Engineer: The target is a PqqD family protein from unclassified Candidatus Omnitrophota, and the site spans helices and a neighbouring strand. The binder is a nanobody, numbered sequentially rather than by an antibody scheme.

Target sequence: MVTSGFWNRVYRKNSNFIAREIAGEIIIVPIKREAQELSAIYNLSNEVAVRIWKLINGKRTLSEIKEKILQEFDVKEQQLKKDLREFIADLEKVGAVKKK

Starting binder: QVQLVESGGGSVQAGGSLRLSCVASGDTSRIKSMGWFRQAPGKEREGVAALRLVLNLKYYADSVKGRFTVSLDNAKNTVYLQMNSLKPEDTALYYCAASVRGWSVPIEEGDFDYWGQGTQVTVSA

Folding the sequences together gives this model.
Amino acid sequence: MVTSGFWNRVYRKNSNFIAREIAGEIIIVPIKREAQELSAIYNLSNEVAVRIWKLINGKRTLSEIKEKILQEFDVKEQQLKKDLREFIADLEKVGAVKKK
Amino acid sequence: QVQLVESGGGSVQAGGSLRLSCVASGDTSRIKSMGWFRQAPGKEREGVAALRLVLNLKYYADSVKGRFTVSLDNAKNTVYLQMNSLKPEDTALYYCAASVRGWSVPIEEGDFDYWGQGTQVTVSA
């Protein structure tokens, strides 16, 4: 399956969520009081996940995020590509980020 | 097949802490998320906390936020639930669950493929 457009995508944080950094972790809480909002708080405690979150700014492509992570962490590129795909998909599914 | 074994349940006074463990064994290579559910007497089983194994995105039910922490030890295929500031309302049978799929929001029983037998947590006033 070819998804060549994925790495050129730009994501932004969803303004319907508030994020706070506490002791190196990110806590993400929805602002809106819809039915699903009653049940969910999200937490990022993995250092790579925290860094990916901070790099999402509405301007960087996913490729640029990947390259910055490869420069900063001792990780294999193929594993990071798989992990980043799943992580971005998870964040989008819960509504914490949106494609620009 | 995946087998899940919980431990760490017990009795504690309100305000106390307990740590639950869940060890996954068998064909664990396809597990994508693990989590904890609980069922109080006379109530439906509800999701408590879960995490995605990839990069540890974590979910918590509103009723346990700030008090419970889910974590993963990949080397041991073990997920933990640290329960602090326990209340009588937390009394329940706690189940470990694992999914070879993702999860939905909110986390529901139907998203999980494998289940443990449960471990009892009792919090007295």
């Amino acid at each position: 399956m070819v998804t060549s457009g994925f790495w050129n995508r730009v994501y932004r944080k969803n303004s319907n969520f508030i994020a706070r950094e506490i002791a190196g972790e990110i806590i993400i809480v929805p602002i809106k009081r819809e039915a699903q909002e009653l049940s969910a708080i999200y937490n990022l405690s993995n250092e790579v996940a925290v860094r990916i979150w901070k790099l999402i700014n509405g301007k960087r492509t996913l490729s640029e995020i990947k390259e910055k992570i490869l420069q900063e962490f001792d990780v294999k590129e193929q594993q990071l590509k798989k992990d980043l795909r799943e992580f971005i998909a998870d964040l989008e599914k819960v509504g914490a980020v949106k494609k620009k | 097949q995946v087998q899940l074994v919980e431990s760490g349940g017990g009795s504690v006074q309100a305000g106390g802490s307990l740590r639950l463990s869940c060890v996954a064994s068998g064909d664990t290579s396809r597990i994508k998320s693990m989590g904890w559910f609980r069922q109080a007497p006379g109530k439906e089983r509800e999701g408590v906390a879960a995490l995605r194994l990839v990069l540890n995105l974590k979910y918590y039910a509103d009723s346990v936020k700030g008090r419970f922490t889910v974590s993963l030890d990949n080397a041991k295929n073990t997920v933990y639930l640290q329960m602090n500031s326990l209340k009588p309302e937390d009394t329940a049978l706690y189940y470990c669950a694992a999914s070879v799929r993702g999860w939905s929001v909110p986390i529901e029983e139907g998203d999980f493929d494998y289940w443990g037998q449960g471990t009892q947590v009792t919090v007295s006033a």

How do they meet?

Analyst: The binder's CDR2 loop lies against the target's helices and pairs with its strand at Asn43, while CDR3 reaches target Lys93 and Val94. All structures and binding changes here are computed, by a model that scores predicted interfaces, rather than measured. Each step mutates the template, the best binder so far, and is compared with it.

Engineer: What happens with lysine 58 to serine and arginine 101 to lysine?

Analyst: Binder Lys58 packs and pairs backbones with target Asn43 and hydrogen-bonds to Ser45; binder Arg101 has no lasting contact. The score is about level, so the template stays. Serine keeps the backbone bond, suggesting that the lysine side chain is dispensable.

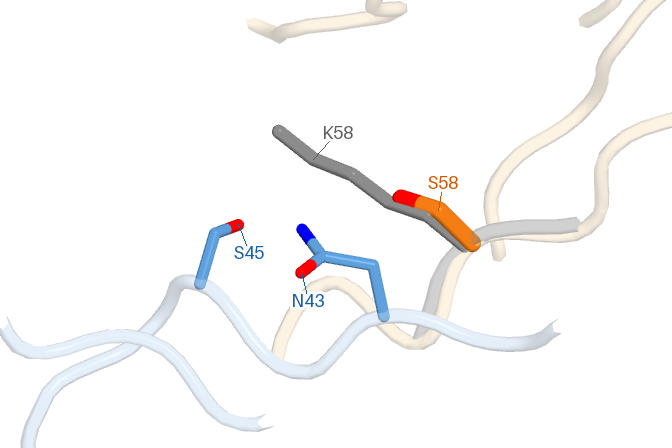
Lysine 58 to serine, with the old side chain gray, the new one orange, and target Asn43 and Ser45 blue. Dashes in these pictures mark polar contacts in a single prediction; some don't hold up in repeat predictions, and the text doesn't count them.

Engineer: And valine 54 to methionine with tyrosine 59 to histidine?

Analyst: Val54 rests against target Asp83 and Glu86. Tyr59 touches target Ala40 and Tyr42 and hydrogen-bonds to the Ser39 backbone. This variant is far inferior by the score and cannot be placed reliably. Methionine may crowd the helix, but either mutation could be responsible.

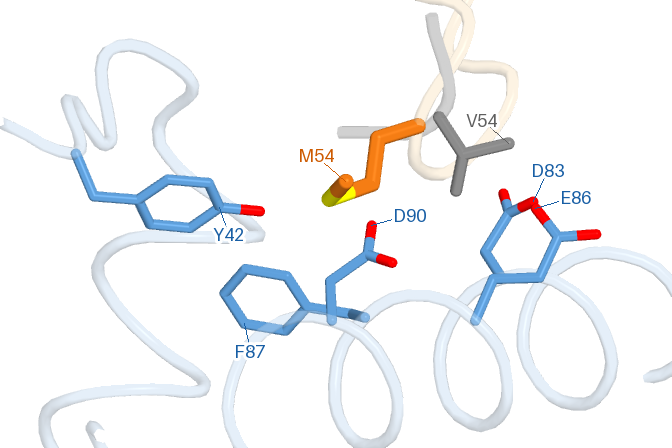
Valine 54 to methionine, near target Asp83 and Glu86.

Engineer: What about arginine 52 to tyrosine and valine 105 to leucine?

Analyst: Arg52 forms salt bridges with target Glu86 and Asp90. Val105 touches target Tyr42 and Val94, and its backbone bonds to Gln36. By the score, the pair is far inferior, and its binding geometry is uncertain. Losing a positive charge beside two acids is a plausible cause.

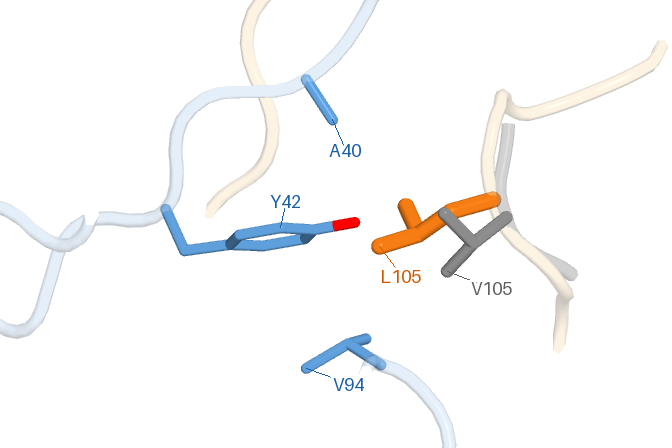
Valine 105 to leucine, overlaid on the earlier pose, with target Tyr42 and Val94.

Engineer: How do leucine 55 to phenylalanine and leucine 57 to valine fare?

Analyst: Leu55 contacts target Val48 and Phe87, while Leu57 sits among target Tyr42, Leu44, Asp90 and Leu91. The result is inferior by the score, with no dependable structure. Both replacements are hydrophobic, so shape probably matters too.

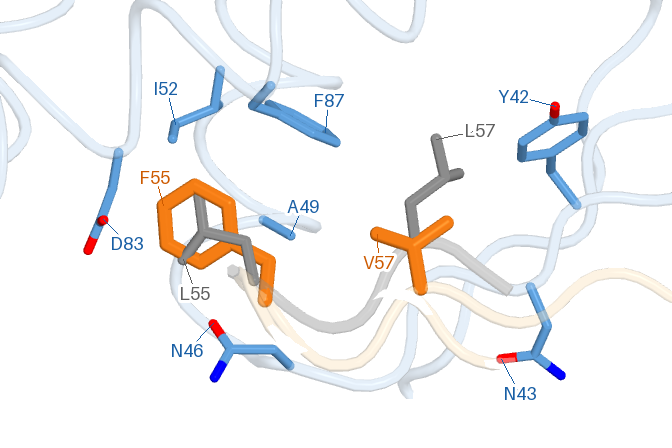
Leucine 55 to phenylalanine and leucine 57 to valine, near target Tyr42 and Phe87.

Engineer: What does asparagine 56 to glycine do alone?

Analyst: Asn56 only grazes target Asn43, Ser45 and Asn46. Glycine is superior by the score and enters the template. It just brushes Asn43, and binder Val105 loses its packing against target Tyr42, so contacts do not explain the gain. Perhaps the loop turns more easily.

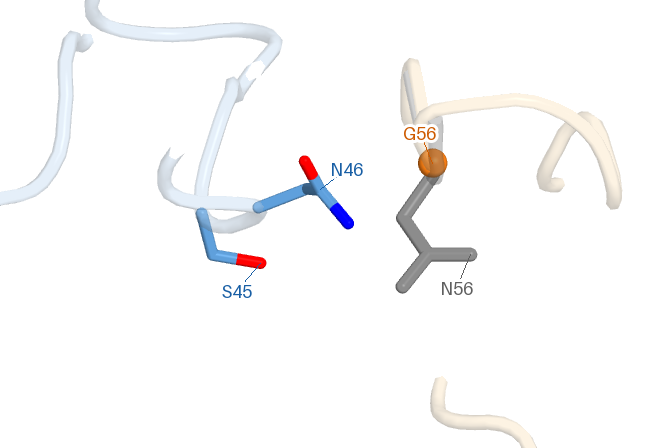
Asparagine 56 to glycine, beside target Ser45 and Asn46.

Engineer: And serine 104 to glycine with proline 106 to glutamate?

Analyst: In CDR3, Ser104 has no stable partner and Pro106 skims target Glu37. The step is superior by the score, and both mutations carry forward. The new residues touch the target only lightly. Binder Val105 gains a backbone hydrogen bond to target Tyr42, while binder Trp103 loses one to target Lys93. Added flexibility may let the loop resettle.

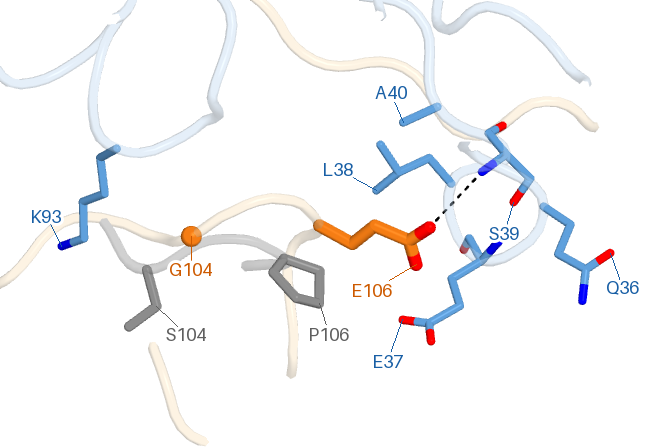
Serine 104 to glycine and proline 106 to glutamate, near target Glu37 and Lys93.

Engineer: What comes of tyrosine 59 to valine and valine 105 to lysine?

Analyst: Tyr59 now lies against target Ala40 and Tyr42; Val105 touches target Leu38 and bonds through its backbone to Tyr42. Superior by the score, this pair joins the template. Val59 keeps the Tyr42 contact, and Lys105 adds target Val94 to its predecessor's partners. Lysine's longer reach may help, though neither mutation is isolated.

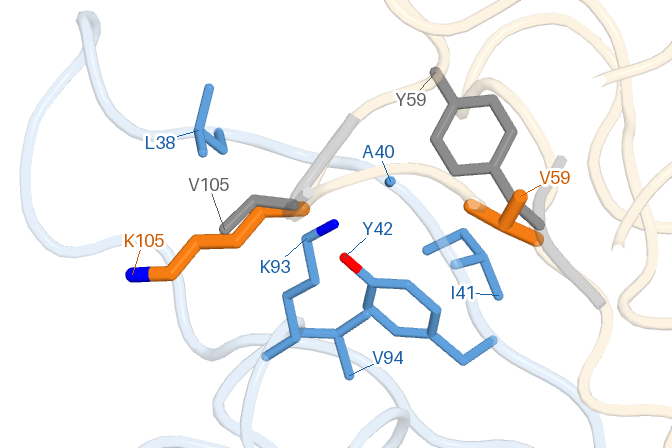
Tyrosine 59 to valine and valine 105 to lysine, with target Leu38, Tyr42 and Val94.

Engineer: How about leucine 55 to threonine and leucine 57 to threonine?

Analyst: In this template, Leu55 meets target Val48, Asp83 and Phe87, and Leu57 meets target Leu44, Asp90 and Leu91. The variant is far inferior by the score and finds no convincing placement. Short, polar threonines probably cover this largely hydrophobic surface poorly.

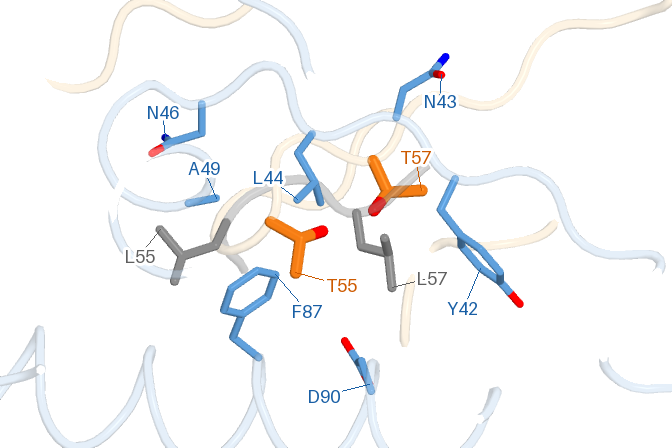
Leucines 55 and 57 to threonine, near target Leu44 and Phe87.

Engineer: And lysine 58 to leucine by itself?

Analyst: Lys58 still engages target Asn43 and Ser45. Leucine is inferior by the score. It retains the Asn43 contacts and loses the Ser45 hydrogen bond, but serine lost that too without evident cost. A hydrophobic side chain may simply suit these polar neighbours less well.

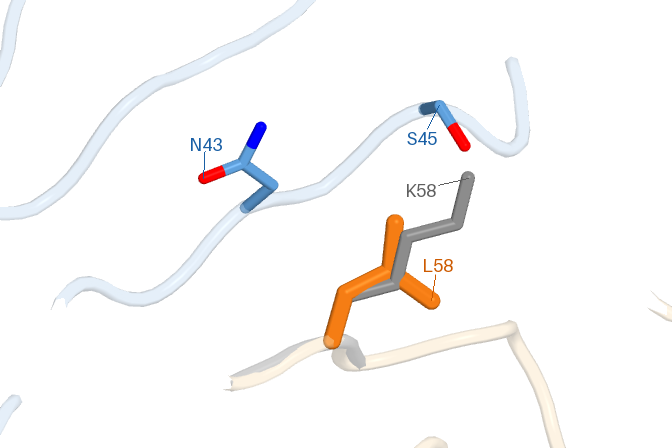
Lysine 58 to leucine, beside target Asn43 and Ser45.

Engineer: What about leucine 57 to phenylalanine with lysine 58 to serine?

Analyst: The leucine touches target Leu44, Asp90 and Leu91, and the lysine Asn43 and Ser45. The score is essentially unchanged, so the template stays. Phe57 adds target Tyr42 and Phe87, Ser58 preserves the backbone pairing, and binder Lys105 loses target Val94. There seems to be room for a ring, although extra contacts bring no net gain.

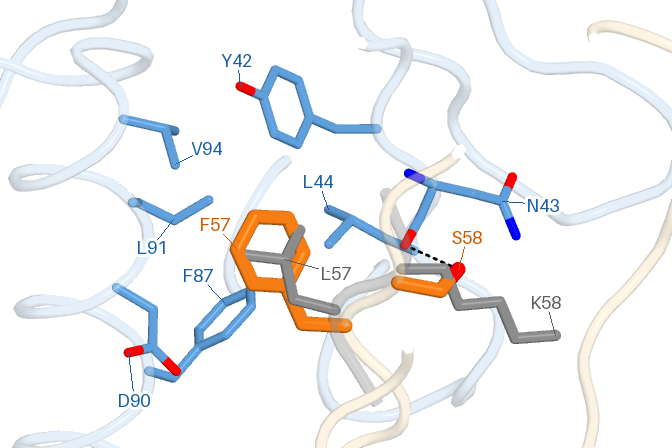
Leucine 57 to phenylalanine and lysine 58 to serine, with target Tyr42, Asn43 and Phe87.

Engineer: How do valine 54 to leucine and leucine 57 to asparagine compare?

Analyst: Val54 leans on target Asp83 and Glu86, and Leu57 on target Leu44, Asp90 and Leu91. They come out far inferior by the score, without a trustworthy pose. Burying an amide among leucines could be costly, as could enlarging binder position 54.

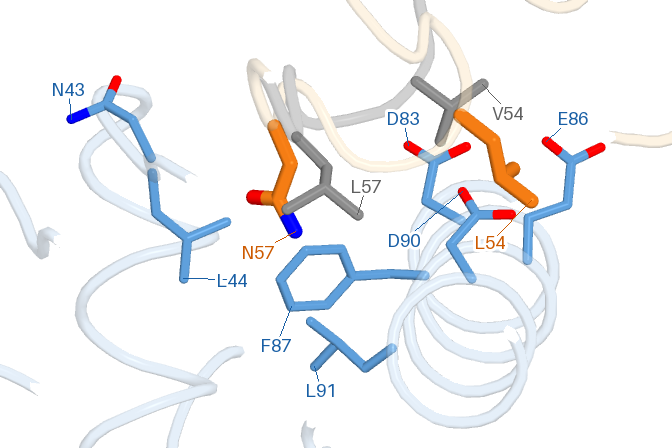
Valine 54 to leucine and leucine 57 to asparagine, overlaid on the earlier pose, with target Leu44 and Glu86.

Engineer: And leucine 55 to isoleucine with glycine 104 to serine?

Analyst: Leu55 contacts target Val48, Asp83 and Phe87; Gly104 grazes target Lys93 and Val94. This step is far inferior by the score, and its contacts are unresolved. Isoleucine's branch near the backbone may fit badly, or restoring serine may restrict CDR3.

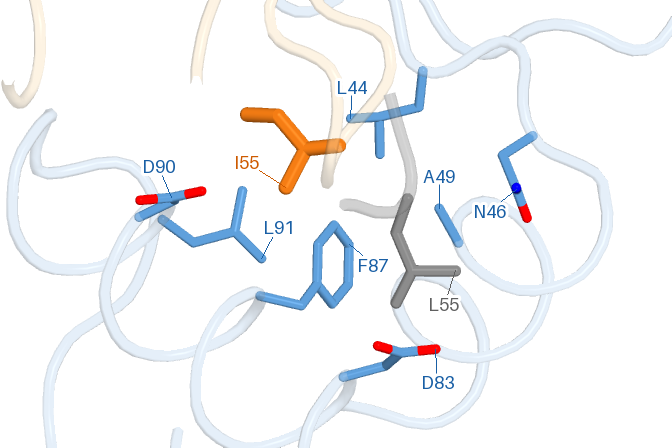
Leucine 55 to isoleucine, near target Ala49, Asp83 and Phe87.

Engineer: What follows from leucine 57 to methionine and valine 59 to glutamate?

Analyst: Leu57 covers target Leu44, Asp90 and Leu91, and Val59 touches target Tyr42. By the score the variant is far inferior, and no reliable complex emerges. A charge against Tyr42 might be unfavorable, but methionine's effect cannot be separated.

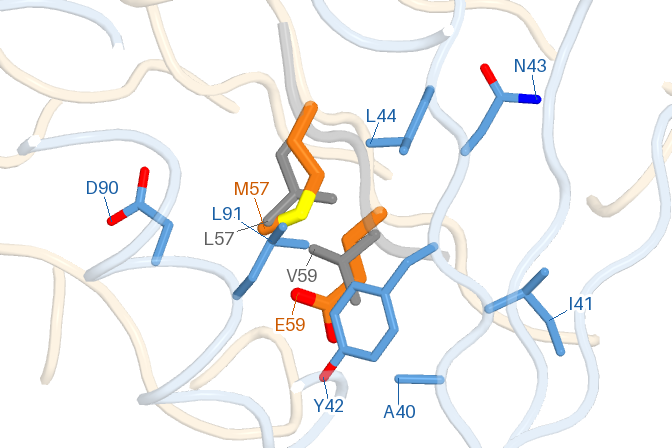
Leucine 57 to methionine and valine 59 to glutamate, near target Tyr42 and Leu44.

Engineer: How about leucine 55 to arginine and lysine 105 to proline?

Analyst: Leu55 sits against target Val48, Asp83 and Phe87. Lys105 touches target Leu38 and Val94, with a backbone bond to Tyr42. The pair is far inferior by the score, its placement uncertain. Arginine may bury a charge, and proline could disrupt that backbone bond.

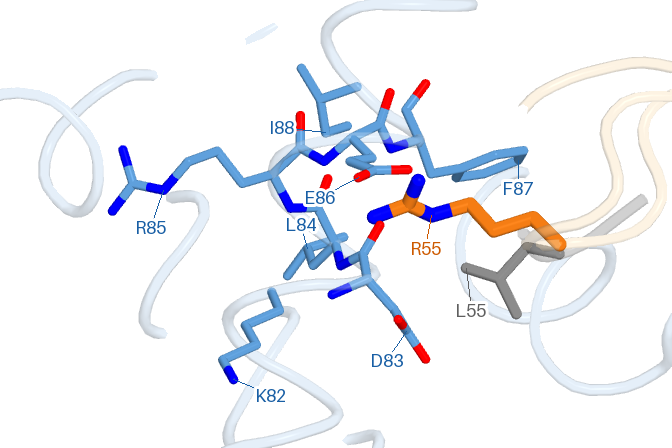
Leucine 55 to arginine, overlaid on the earlier pose, with target Asp83 and Phe87.

Engineer: And leucine 55 to methionine with glutamate 106 to leucine?

Analyst: Leu55 has those same partners, while Glu106 touches target Leu38 and hydrogen-bonds to the Ser39 backbone. This variant is superior by the score and becomes the template. Met55 keeps target Val48 and Phe87 and trades Asp83 for Ala49 and Ile52; Leu106 rests on target Ser39. Flexible, unbranched methionine may reach farther between the helices, though either mutation could supply the gain.

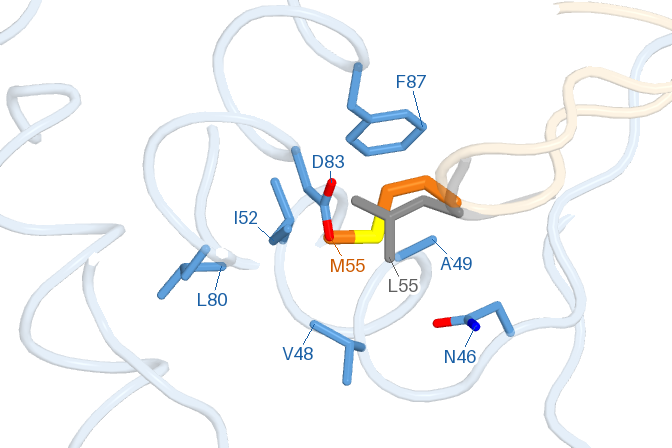
Leucine 55 to methionine, among target Val48, Ala49, Ile52 and Phe87.

Engineer: What happens with leucine 57 to isoleucine and leucine 106 to proline?

Analyst: Leu57 contacts target Leu44, Asp90 and Leu91, and Leu106 target Ser39. The outcome is far inferior by the score. Ile57 keeps those partners and adds Phe87, so its contacts do not explain the drop. Pro106 only skims target Glu37, and binder Asp62 gains target Ser39 but loses a salt bridge to target Lys32. Proline may shift this edge of the interface.

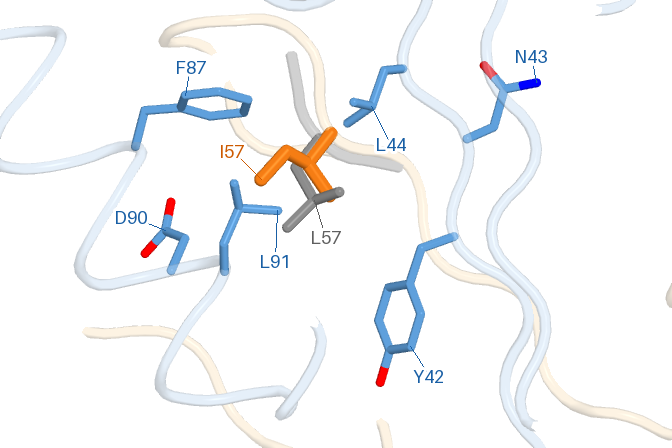
Leucine 57 to isoleucine, with target Leu44, Phe87 and Leu91.

Engineer: And leucine 57 to arginine with valine 59 to isoleucine?

Analyst: Leu57 again starts against target Leu44, Asp90 and Leu91, and Val59 against target Tyr42. Far inferior by the score, the variant has no credible docking. Arginine's charge probably suits the hydrophobic neighbours poorly, despite nearby Asp90.

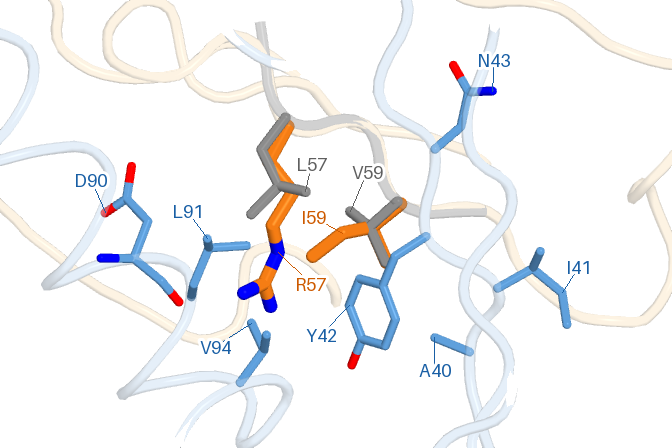
Leucine 57 to arginine and valine 59 to isoleucine, overlaid on the earlier pose, with target Tyr42 and Asp90.

Engineer: What about glycine 56 to aspartate and tryptophan 103 to proline?

Analyst: Gly56 brushes target Asn43, and Trp103 hardly reaches target Lys93. The pair is superior by the score and is kept. Pro103 packs against target Ala89 and Lys93, while Asp56 makes only glancing contacts. Binder Leu57 loses its packing with target Asp90 and Leu91, as does binder Lys58 with target Asn43. Proline may seat CDR3 better, but the credit cannot be divided.

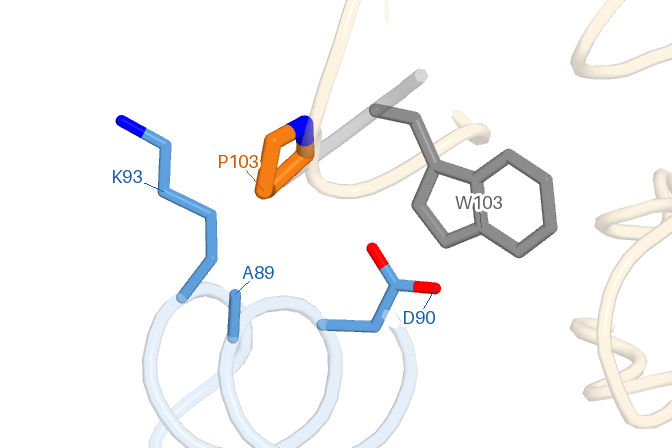
Tryptophan 103 to proline, with the old binder overlaid on the new pose, near target Ala89 and Lys93.

Engineer: Which design is best overall?

Analyst: That latest template, which is far superior to the start by the score and has a confidently predicted interface. It carries Met55, Asp56, Val59, Pro103, Gly104, Lys105 and Leu106.

Final binder: QVQLVESGGGSVQAGGSLRLSCVASGDTSRIKSMGWFRQAPGKEREGVAALRLVMDLKVYADSVKGRFTVSLDNAKNTVYLQMNSLKPEDTALYYCAASVRGPGKLIEEGDFDYWGQGTQVTVSA

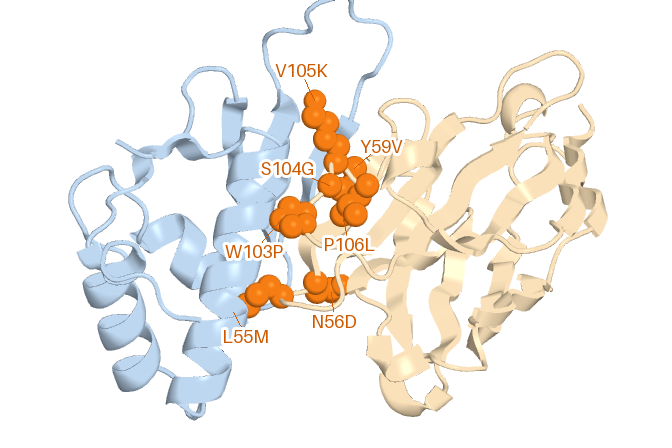
The final complex, target pale blue and binder pale orange, with side chains that differ from the start as orange spheres.

Engineer: So what does this target want from a binder?

Analyst: The predictions favor a hydrophobic centre in CDR2: methionine at 55 among target Val48, Ala49, Ile52 and Phe87, and leucine at 57 against target Leu44, with phenylalanine apparently tolerated there. Small valines at 54 and 59 flank it. Binder Arg52 and Lys32 offer positive charge to target Glu86, and the arginine also reaches Asp90. The backbones of binder Lys58, Tyr60 and Asp62 pair with target Asn43, Ile41 and Ser39. In CDR3, the favored combination is proline, glycine, lysine and leucine at 103 to 106.

The predictions disfavor leucine at 58. With less certainty, since these mutations come in pairs, they also argue against removing Arg52, enlarging 54, putting proline at 105 or 106, and placing polar, charged or beta-branched side chains at 55 or 57.